# Substitutions in a minibinder against acyl carrier protein

The starting design was a 70-residue helical minibinder that laid its second and third helices, and the loop between them, against an acyl carrier protein from Gammaproteobacteria. All structures, and all effects of substitutions on binding, were computed rather than measured.

Target sequence: MSQLRVSEDSITQFVLEKLAIRTAIPLKDLTEDTLFSDIGVDSLKAVLICGYLEDEYELEIDPSLMFKHQSAKQVAKALIELMQGDGK

Starting design: SLRERIERYKRELREIRELALEKGNVEVAEHAAETIDDVEEIFYDFSPRLAKFALEEAAEQIKEMREALQ

A model of the two together, with the target as the first chain:
């Protein structure tokens, strides 16, 4: 797995783009700090985002990662740590 | 099977949507419709592991929607 084209910022942007599609909130109204609870991300939407992340980054991700974190930035940080092995 | 469970939950969600519309509860009707779409995407696009997780979450949402319509 190459880390050269993956960054916290790129993951954050990916999550925001998928959130915009799944919540029907314009991307311009979402930020890296927007709380999932504020935009109606329920457990099934969290599973959807998890699936998108697994496909994009070729990982298996426990959906609980989406439940532990409140924003796209926090999810991105957690995923970077998982990819680097720091959180193992 | 996962397919049989998915189709059963989708039928339950359609019934919930119809009942919600009959009662004038637009919020629950929209939630049921969204839940059908989310479940379908997870089942067709992602791994069986995620599909099984989604089924457990969908069962809980069905229960909550039915309680909201009582």
């Amino acid at each position: 797995m190459s880390q050269l084209r993956v960054s916290e910022d790129s993951i954050t942007q990916f999550v925001l783009e998928k959130l915009a599609i799944r919540t029907a909130i314009p991307l311009k109204d979402l930020t890296e700090d927007t709380l999932f609870s504020d935009i109606g991300v329920d457990s099934l939407k969290a599973v959807l985002i998890c699936g998108y992340l697994e496909d994009e980054y070729e990982l298996e991700i426990d959906p609980s990662l989406m439940f532990k974190h409140q924003s796209a930035k926090q999810v991105a940080k957690a995923l970077i740590e998982l990819m680097q092995g720091d959180g193992k | 099977s996962l397919r049989e469970r998915i189709e059963r939950y989708k039928r339950e969600l359609r019934e919930i949507r119809e009942l919600a519309l009959e009662k004038g509860n637009v919020e629950v009707a929209e939630h049921a419709a969204e839940t059908i779409d989310d479940v379908e995407e997870i089942f067709y696009d992602f791994s069986p592991r995620l599909a099984k997780f989604a089924l457990e979450e969908a069962a809980e949402q069905i229960k909550e929607m039915r309680e909201a319509l009582q």

At the center of the interface, binder I42, F46, L50 and F53 covered a largely nonpolar target surface that included V47, L48, Y52 and P63. On helix 2, the acidic E34, D38 and E41 paired with the target's basic R22 and K45. On helix 3, R49 formed a salt bridge with target E54, while E57 and Q61 hydrogen-bonded to target S43 and D42, respectively. This design was the first reference, and each step was built on and compared with the reference then in place.

Step 1. T35S removed a methyl group from a helix 2 residue that grazed target L44. The variant was a better predicted binder and became the reference. S35 lightly touched target D42 and L44, and binder H31 gained a hydrogen bond to D42. The smaller side chain may have let this part of the helix settle closer.

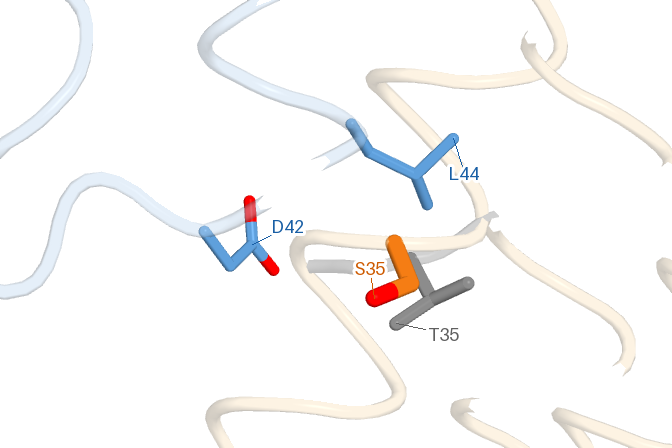
T35S beside target D42 and L44, with the old side chain in gray, the new one in orange and target residues in blue. Here and below, any dashes link polar atoms that lie close in one sampled model; some don't hold up in repeat predictions, and the text doesn't count them.

Step 2. A54G removed a helix 3 methyl group in light contact with target L44 and V47. It was computed to be unfavorable and was dropped. G54 stayed near the same residues, although binder F46 lost contact with target D55. The contacts explained little, but glycine's low helix propensity may have contributed.

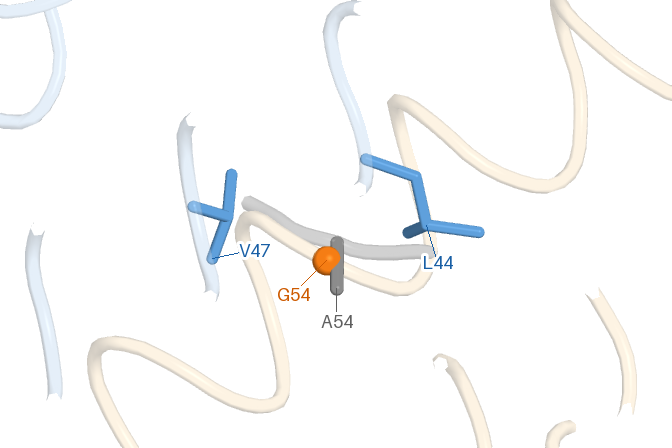
A54G with target L44 and V47.

Step 3. E34M/D38E/R49A changed the acids paired with target K45, along with the arginine that now bridged target E54 and E60 and hydrogen-bonded to the I61 backbone. The result was a far poorer predicted binder and was not kept. E38 retained the salt bridge to K45, but M34 only brushed the target and A49 made no lasting contact. Lost charge pairing at positions 34 and 49 was a likely cause, although the effects could not be separated.

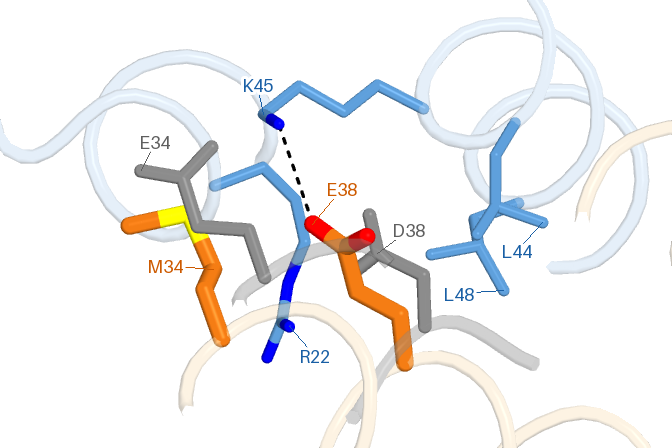
D38E and E34M with target R22, L44, K45 and L48.

Step 4. D38W/F46Q/Q61W replaced an aspartate beside target K45 and L48, the loop phenylalanine covering target L48, G51, Y52 and D55, and a glutamine bonded to target D42. The set was computed to be strongly unfavorable and was discarded. The binder could not be placed reliably, so no new contacts could be assigned. The bulky tryptophans may have been hard to accommodate.

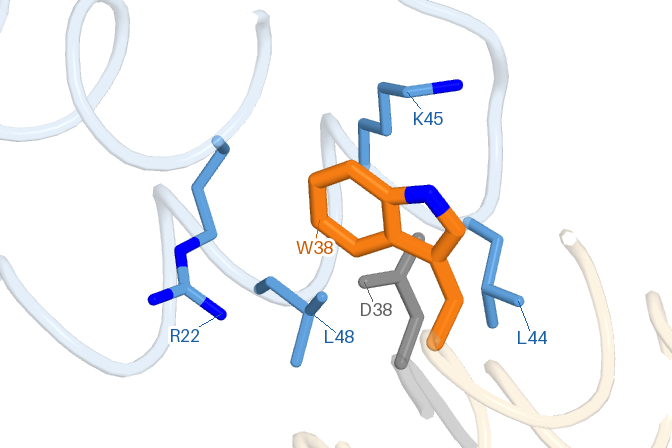
D38W with target R22, L44, K45 and L48.

Step 5. E41V/R49K/A58M altered a glutamate bonded to target R22 and Y52, the arginine at target E54, E60 and I61, and an alanine near target L44. This was a much poorer predicted binder, and the reference stood. M58 rested against L44, but V41 merely skimmed Y52 and K49 paired with target D62 instead. Lysine preserved the charge without reproducing arginine's contacts, and the polar losses probably outweighed any added packing.

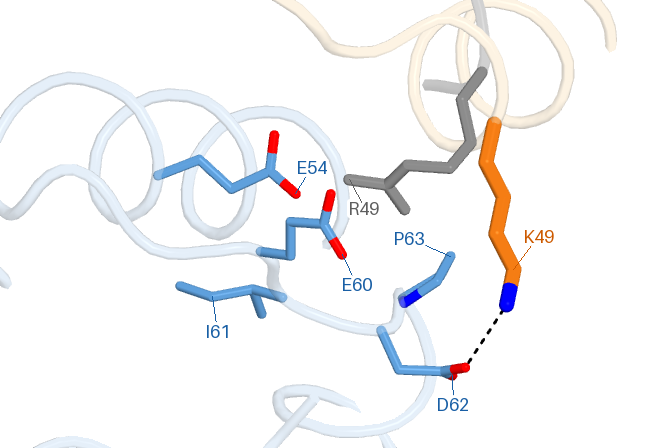
R49K with target E54, E60, I61, D62 and P63.

Step 6. E34D/E41Y/Q61L changed the partners of target K45, of R22 and Y52, and of D42, respectively. Predicted binding was essentially unchanged, and the set was not adopted. D34 kept the salt bridge, Y41 lay against target Y52 and L61 against target L44. Nonpolar contact may have offset the lost polar bonds and the looser packing of binder V39 and I42.

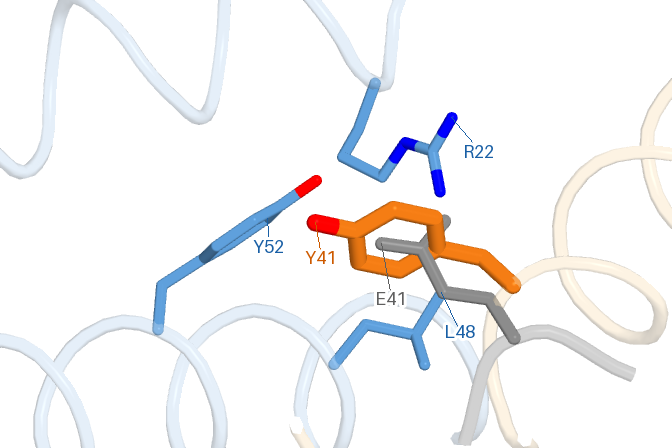
E41Y with target R22, L48 and Y52.

Step 7. L50G removed the helix 3 side chain seated on target V47 and P63. The variant was a poorer predicted binder and was set aside. G50 made no stable contact, and binder V39 and I42 also lost their hold on target L44, V47 and L48. The leucine therefore appeared both to cover nonpolar surface and to support the packing of helix 2.

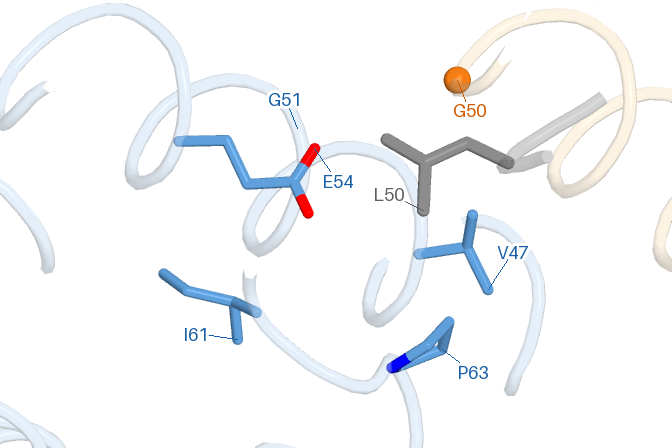
L50G with target V47, G51, E54, I61 and P63.

Step 8. D38N neutralized an aspartate that paired with target K45 and touched L48, but also lay close to the negative charge of target D42. It was computed to be neutral, so the reference was retained. N38 contacted target L44 and L48. Losing an attraction and a repulsion together may have left little net effect.

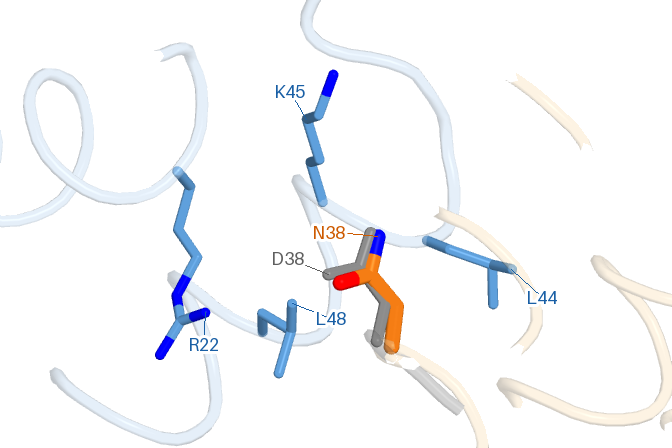
D38N with target R22, L44, K45 and L48.

Step 9. R49Y/L50H/Q61H changed helix 3 where it met target E54, E60 and I61, the V47 and P63 patch, and D42 and L44. The combination was computed to be unfavorable and was dropped. Y49 leaned on target P63, H50 hydrogen-bonded to E54 and the I61 backbone, and H61 bonded to target S43. These contacts apparently did not make up for the arginine's salt bridges and the lost packing around V47.

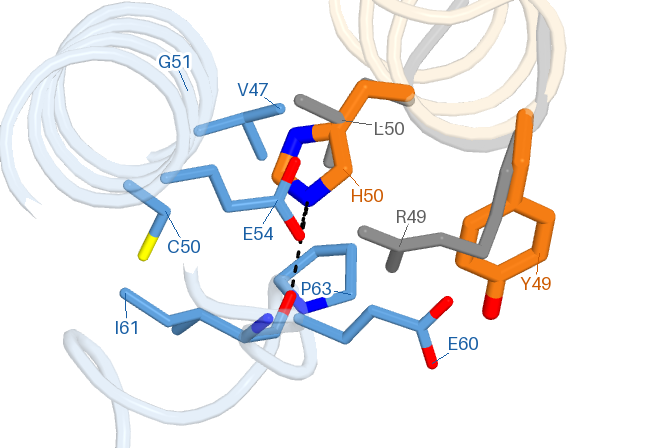
L50H and R49Y with target V47, C50, G51, E54, E60, I61 and P63.

Step 10. S35R put a long, positive side chain where serine had lightly touched target D42 and L44. The variant was a far poorer predicted binder and was discarded. R35 formed a salt bridge with D42 and contacted L44, but it approached the like charge of target K45, and binder H31 lost its hydrogen bond. Repulsion and crowding probably cost more than the new salt bridge supplied.

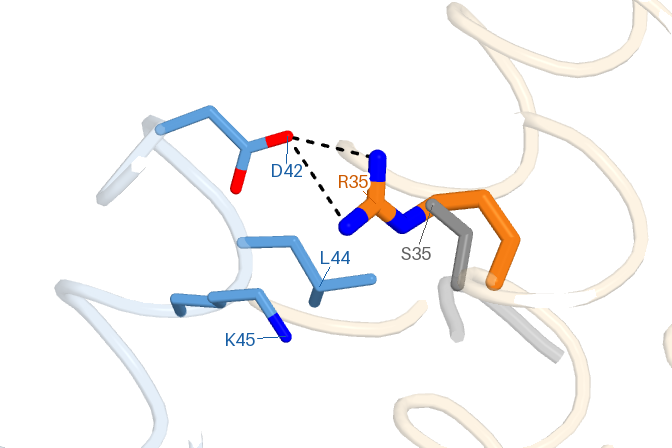
S35R with target D42, L44 and K45.

Step 11. D38S/E41D/I42V shortened helix 2 residues that all touched target L48 and individually reached K45, R22 and V47. The set was computed to be strongly unfavorable and was not kept. D41 still bonded to target R22 and Y52, but S38 lacked the salt bridge and V42 only grazed L48. Binder L50 also left V47, suggesting that the combined trimming thinned the nonpolar center too much.

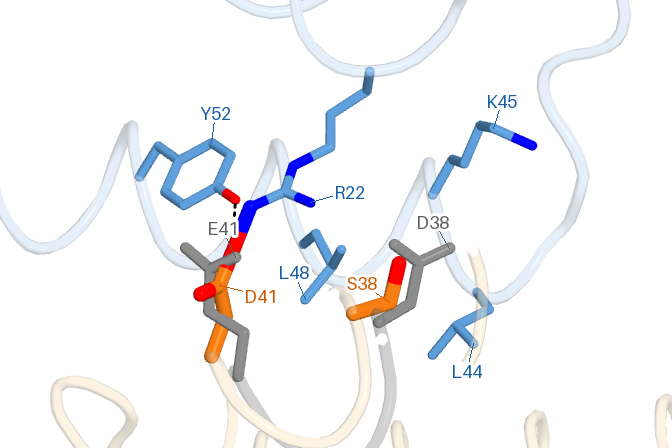
D38S and E41D with target R22, L44, K45, L48 and Y52.

Step 12. D38N/Y44R/E57Q changed the aspartate near target D42 and K45, a tyrosine with no persistent target contact, and a glutamate bonded to target S43. This was a better predicted binder and became the reference. N38 touched target L48, R44 stayed clear of the target, and Q57 kept the S43 bond while reaching target F67. Since D38N alone had been neutral, the gain probably involved the other substitutions. Each also made the binder less negative, which may have suited this acidic target.

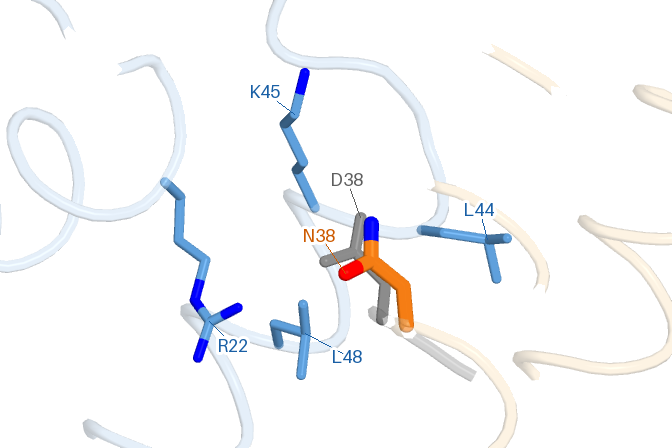
D38N alongside target R22, L44, K45 and L48.

Step 13. F46T/S47A/Q61H replaced the loop ring lying across target L48, G51, Y52 and D55, a neighboring serine without stable contacts, and the glutamine now bonded to target D42 and S43. The variant was a comparable predicted binder and was not adopted. Neither T46 nor A47 engaged the target, while H61 bonded to D42 and touched target L44. Gains elsewhere, including a hydrogen bond from binder N38 to target R22, may have compensated for the missing ring.

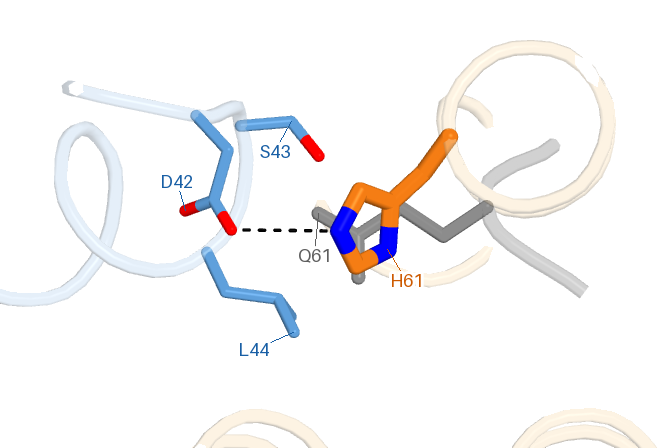
Q61H with target D42, S43 and L44.

Step 14. I42V/R49K/A58L altered the isoleucine on target V47 and L48, the arginine at target E54, E60 and I61, and the alanine near target L44. It was computed to be unfavorable, leaving the reference in place. V42 kept the isoleucine's partners and L58 only brushed L44, whereas K49 made neither the salt bridges nor the backbone bond. Loss of that network was the most plausible cause, though it was not isolated.

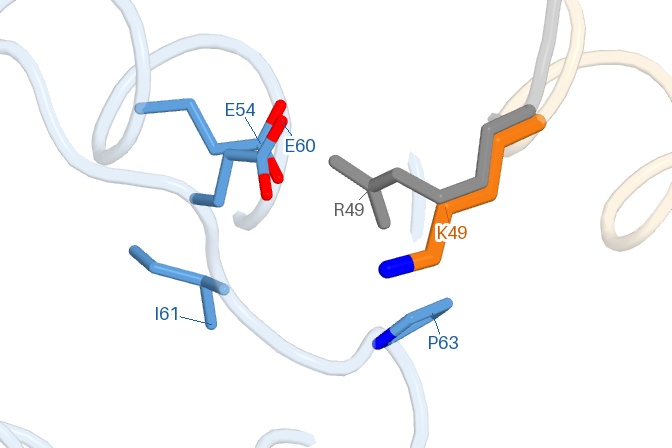
R49K with target E54, E60, I61 and P63.

Step 15. E34Q/L50M/Q61E changed the glutamate paired with target K45, the leucine on target V47 and P63, and the glutamine at target D42, S43 and L44. The result was a much poorer predicted binder and was discarded. Q34 retained only a hydrogen bond to K45, and M50 shifted from V47 toward target C50 and E54. E61 brought a negative charge next to D42. Any of these changes could have contributed.

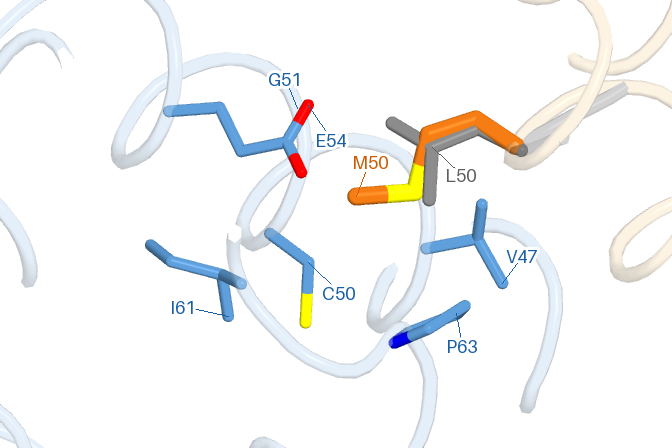
L50M with target V47, C50, G51, E54, I61 and P63.

Step 16. I6A/E41D/Q61L replaced a helix 1 residue outside the interface, the glutamate contacting target R22, L48 and Y52, and the glutamine at target D42, S43 and L44. The set was computed to be favorable and was carried forward as the reference. D41 kept the R22 salt bridge, L61 and binder N38 lay against L44, and A6 remained off the target. Better nonpolar coverage of L44 may have helped. However, E41D and Q61L had each appeared in sets that brought no gain, so no single substitution could be credited.

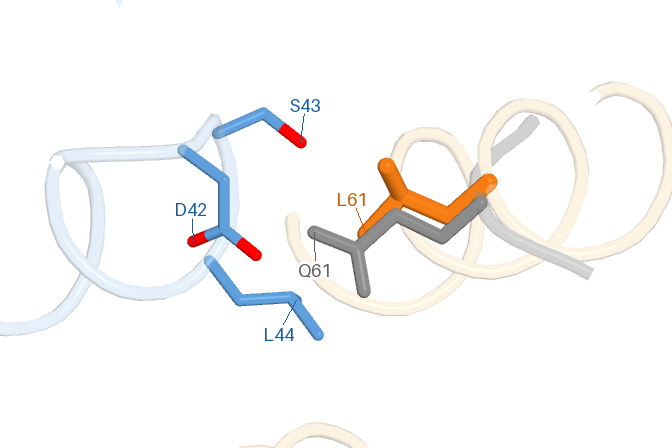
Q61L with target D42, S43 and L44.

Step 17. S35L/L50R/Q57H changed the serine near target D42 and L44, the leucine on target V47 and P63, and the glutamine against target S43 and F67. This was a far poorer predicted binder and was not kept. L35 added no firm contact, H57 bonded to S43, and R50 turned toward target E54 and D55 to form salt bridges. Binder V39 and I42 also lost contacts, suggesting that the new charge pairs could not replace the central packing.

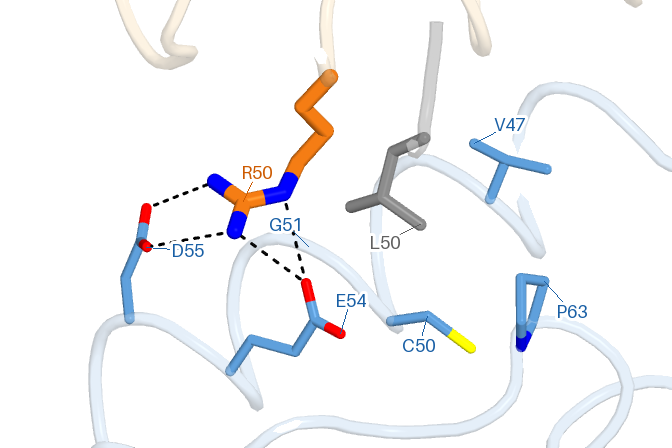
L50R with target V47, C50, G51, E54, D55 and P63.

Step 18. L50F exchanged the leucine on target V47 and P63 for a larger, aromatic residue. It was computed to be strongly unfavorable and was dropped. F50 spread over target C50, G51, E54 and P63 but left V47, while binder V39 and I42 lost their packing against target L44, V47 and L48. The ring probably propped helix 2 away from the target, implying that shape mattered here as well as hydrophobicity.

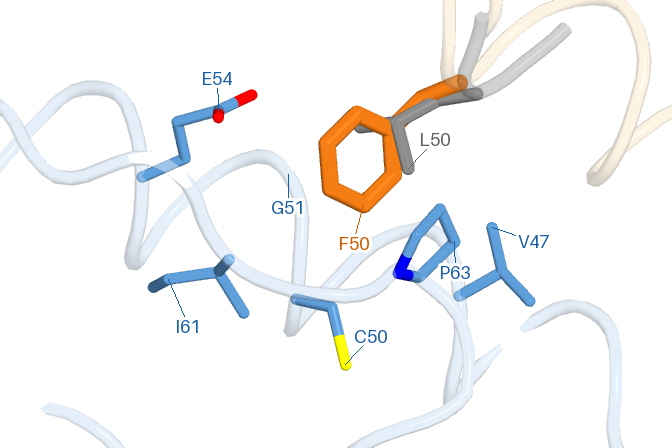
L50F with target V47, C50, G51, E54, I61 and P63.

Step 19. E34Y/F46A/A54L replaced the glutamate paired with target K45, the ring over target L48, G51, Y52 and D55, and the alanine close to target L44 and V47. The variant was a much poorer predicted binder, and the reference stood. No reliable arrangement of the complex emerged, so contacts could not explain the result. A lost salt bridge, reduced loop packing and crowding at position 54 were all possible causes.

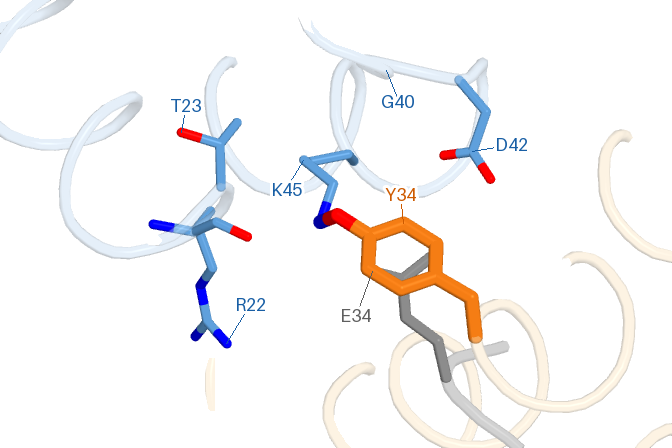
E34Y with target R22, T23, G40, D42 and K45.

The best design overall was the reference from step 16, which carried I6A/T35S/D38N/E41D/Y44R/E57Q/Q61L. It was a far better predicted binder than the starting design, and its interface was modelled with confidence.

Final design: SLRERAERYKRELREIRELALEKGNVEVAEHAAESIDNVEDIFRDFSPRLAKFALEQAAELIKEMREALQ

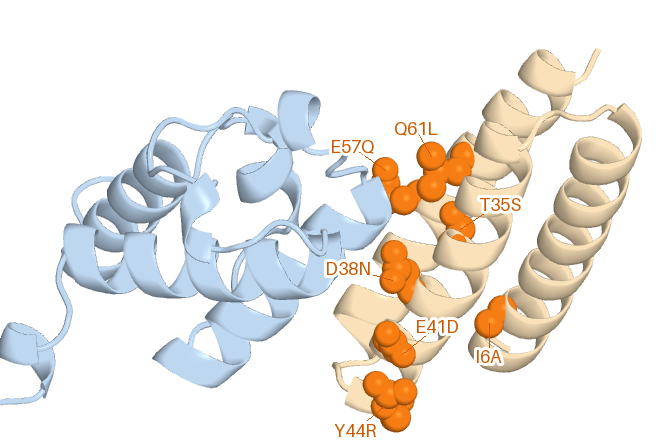
The final complex, with the target in pale blue, the binder in pale orange and side chains that differ from the start as orange spheres.

Overall, the predictions favored a closely fitted nonpolar center, with binder V39, I42, L50, F53 and L61 covering target L44, V47, L48, P63 and F67. Leucine at binder position 50 was the clearest preference. Glycine and phenylalanine were each computed to be unfavorable alone, as were sets containing histidine, methionine or arginine there. Binder F46 extended this surface, although one combination tolerated its loss. Serine was preferred to threonine or arginine at position 35, and alanine to glycine at position 54.

Around that center, the predictions favored arginine at binder position 49, facing target E54, E60 and the I61 backbone, and acids at positions 34 and 41, facing target K45 and R22. Neutral amides suited positions 38 and 57. These polar preferences rested mainly on combined substitutions and were less certain. The changes to avoid, according to the predictions, were bulk at binder position 35, lysine in place of R49, added negative charge beside target D42, and new salt bridges made at the expense of the nonpolar fit.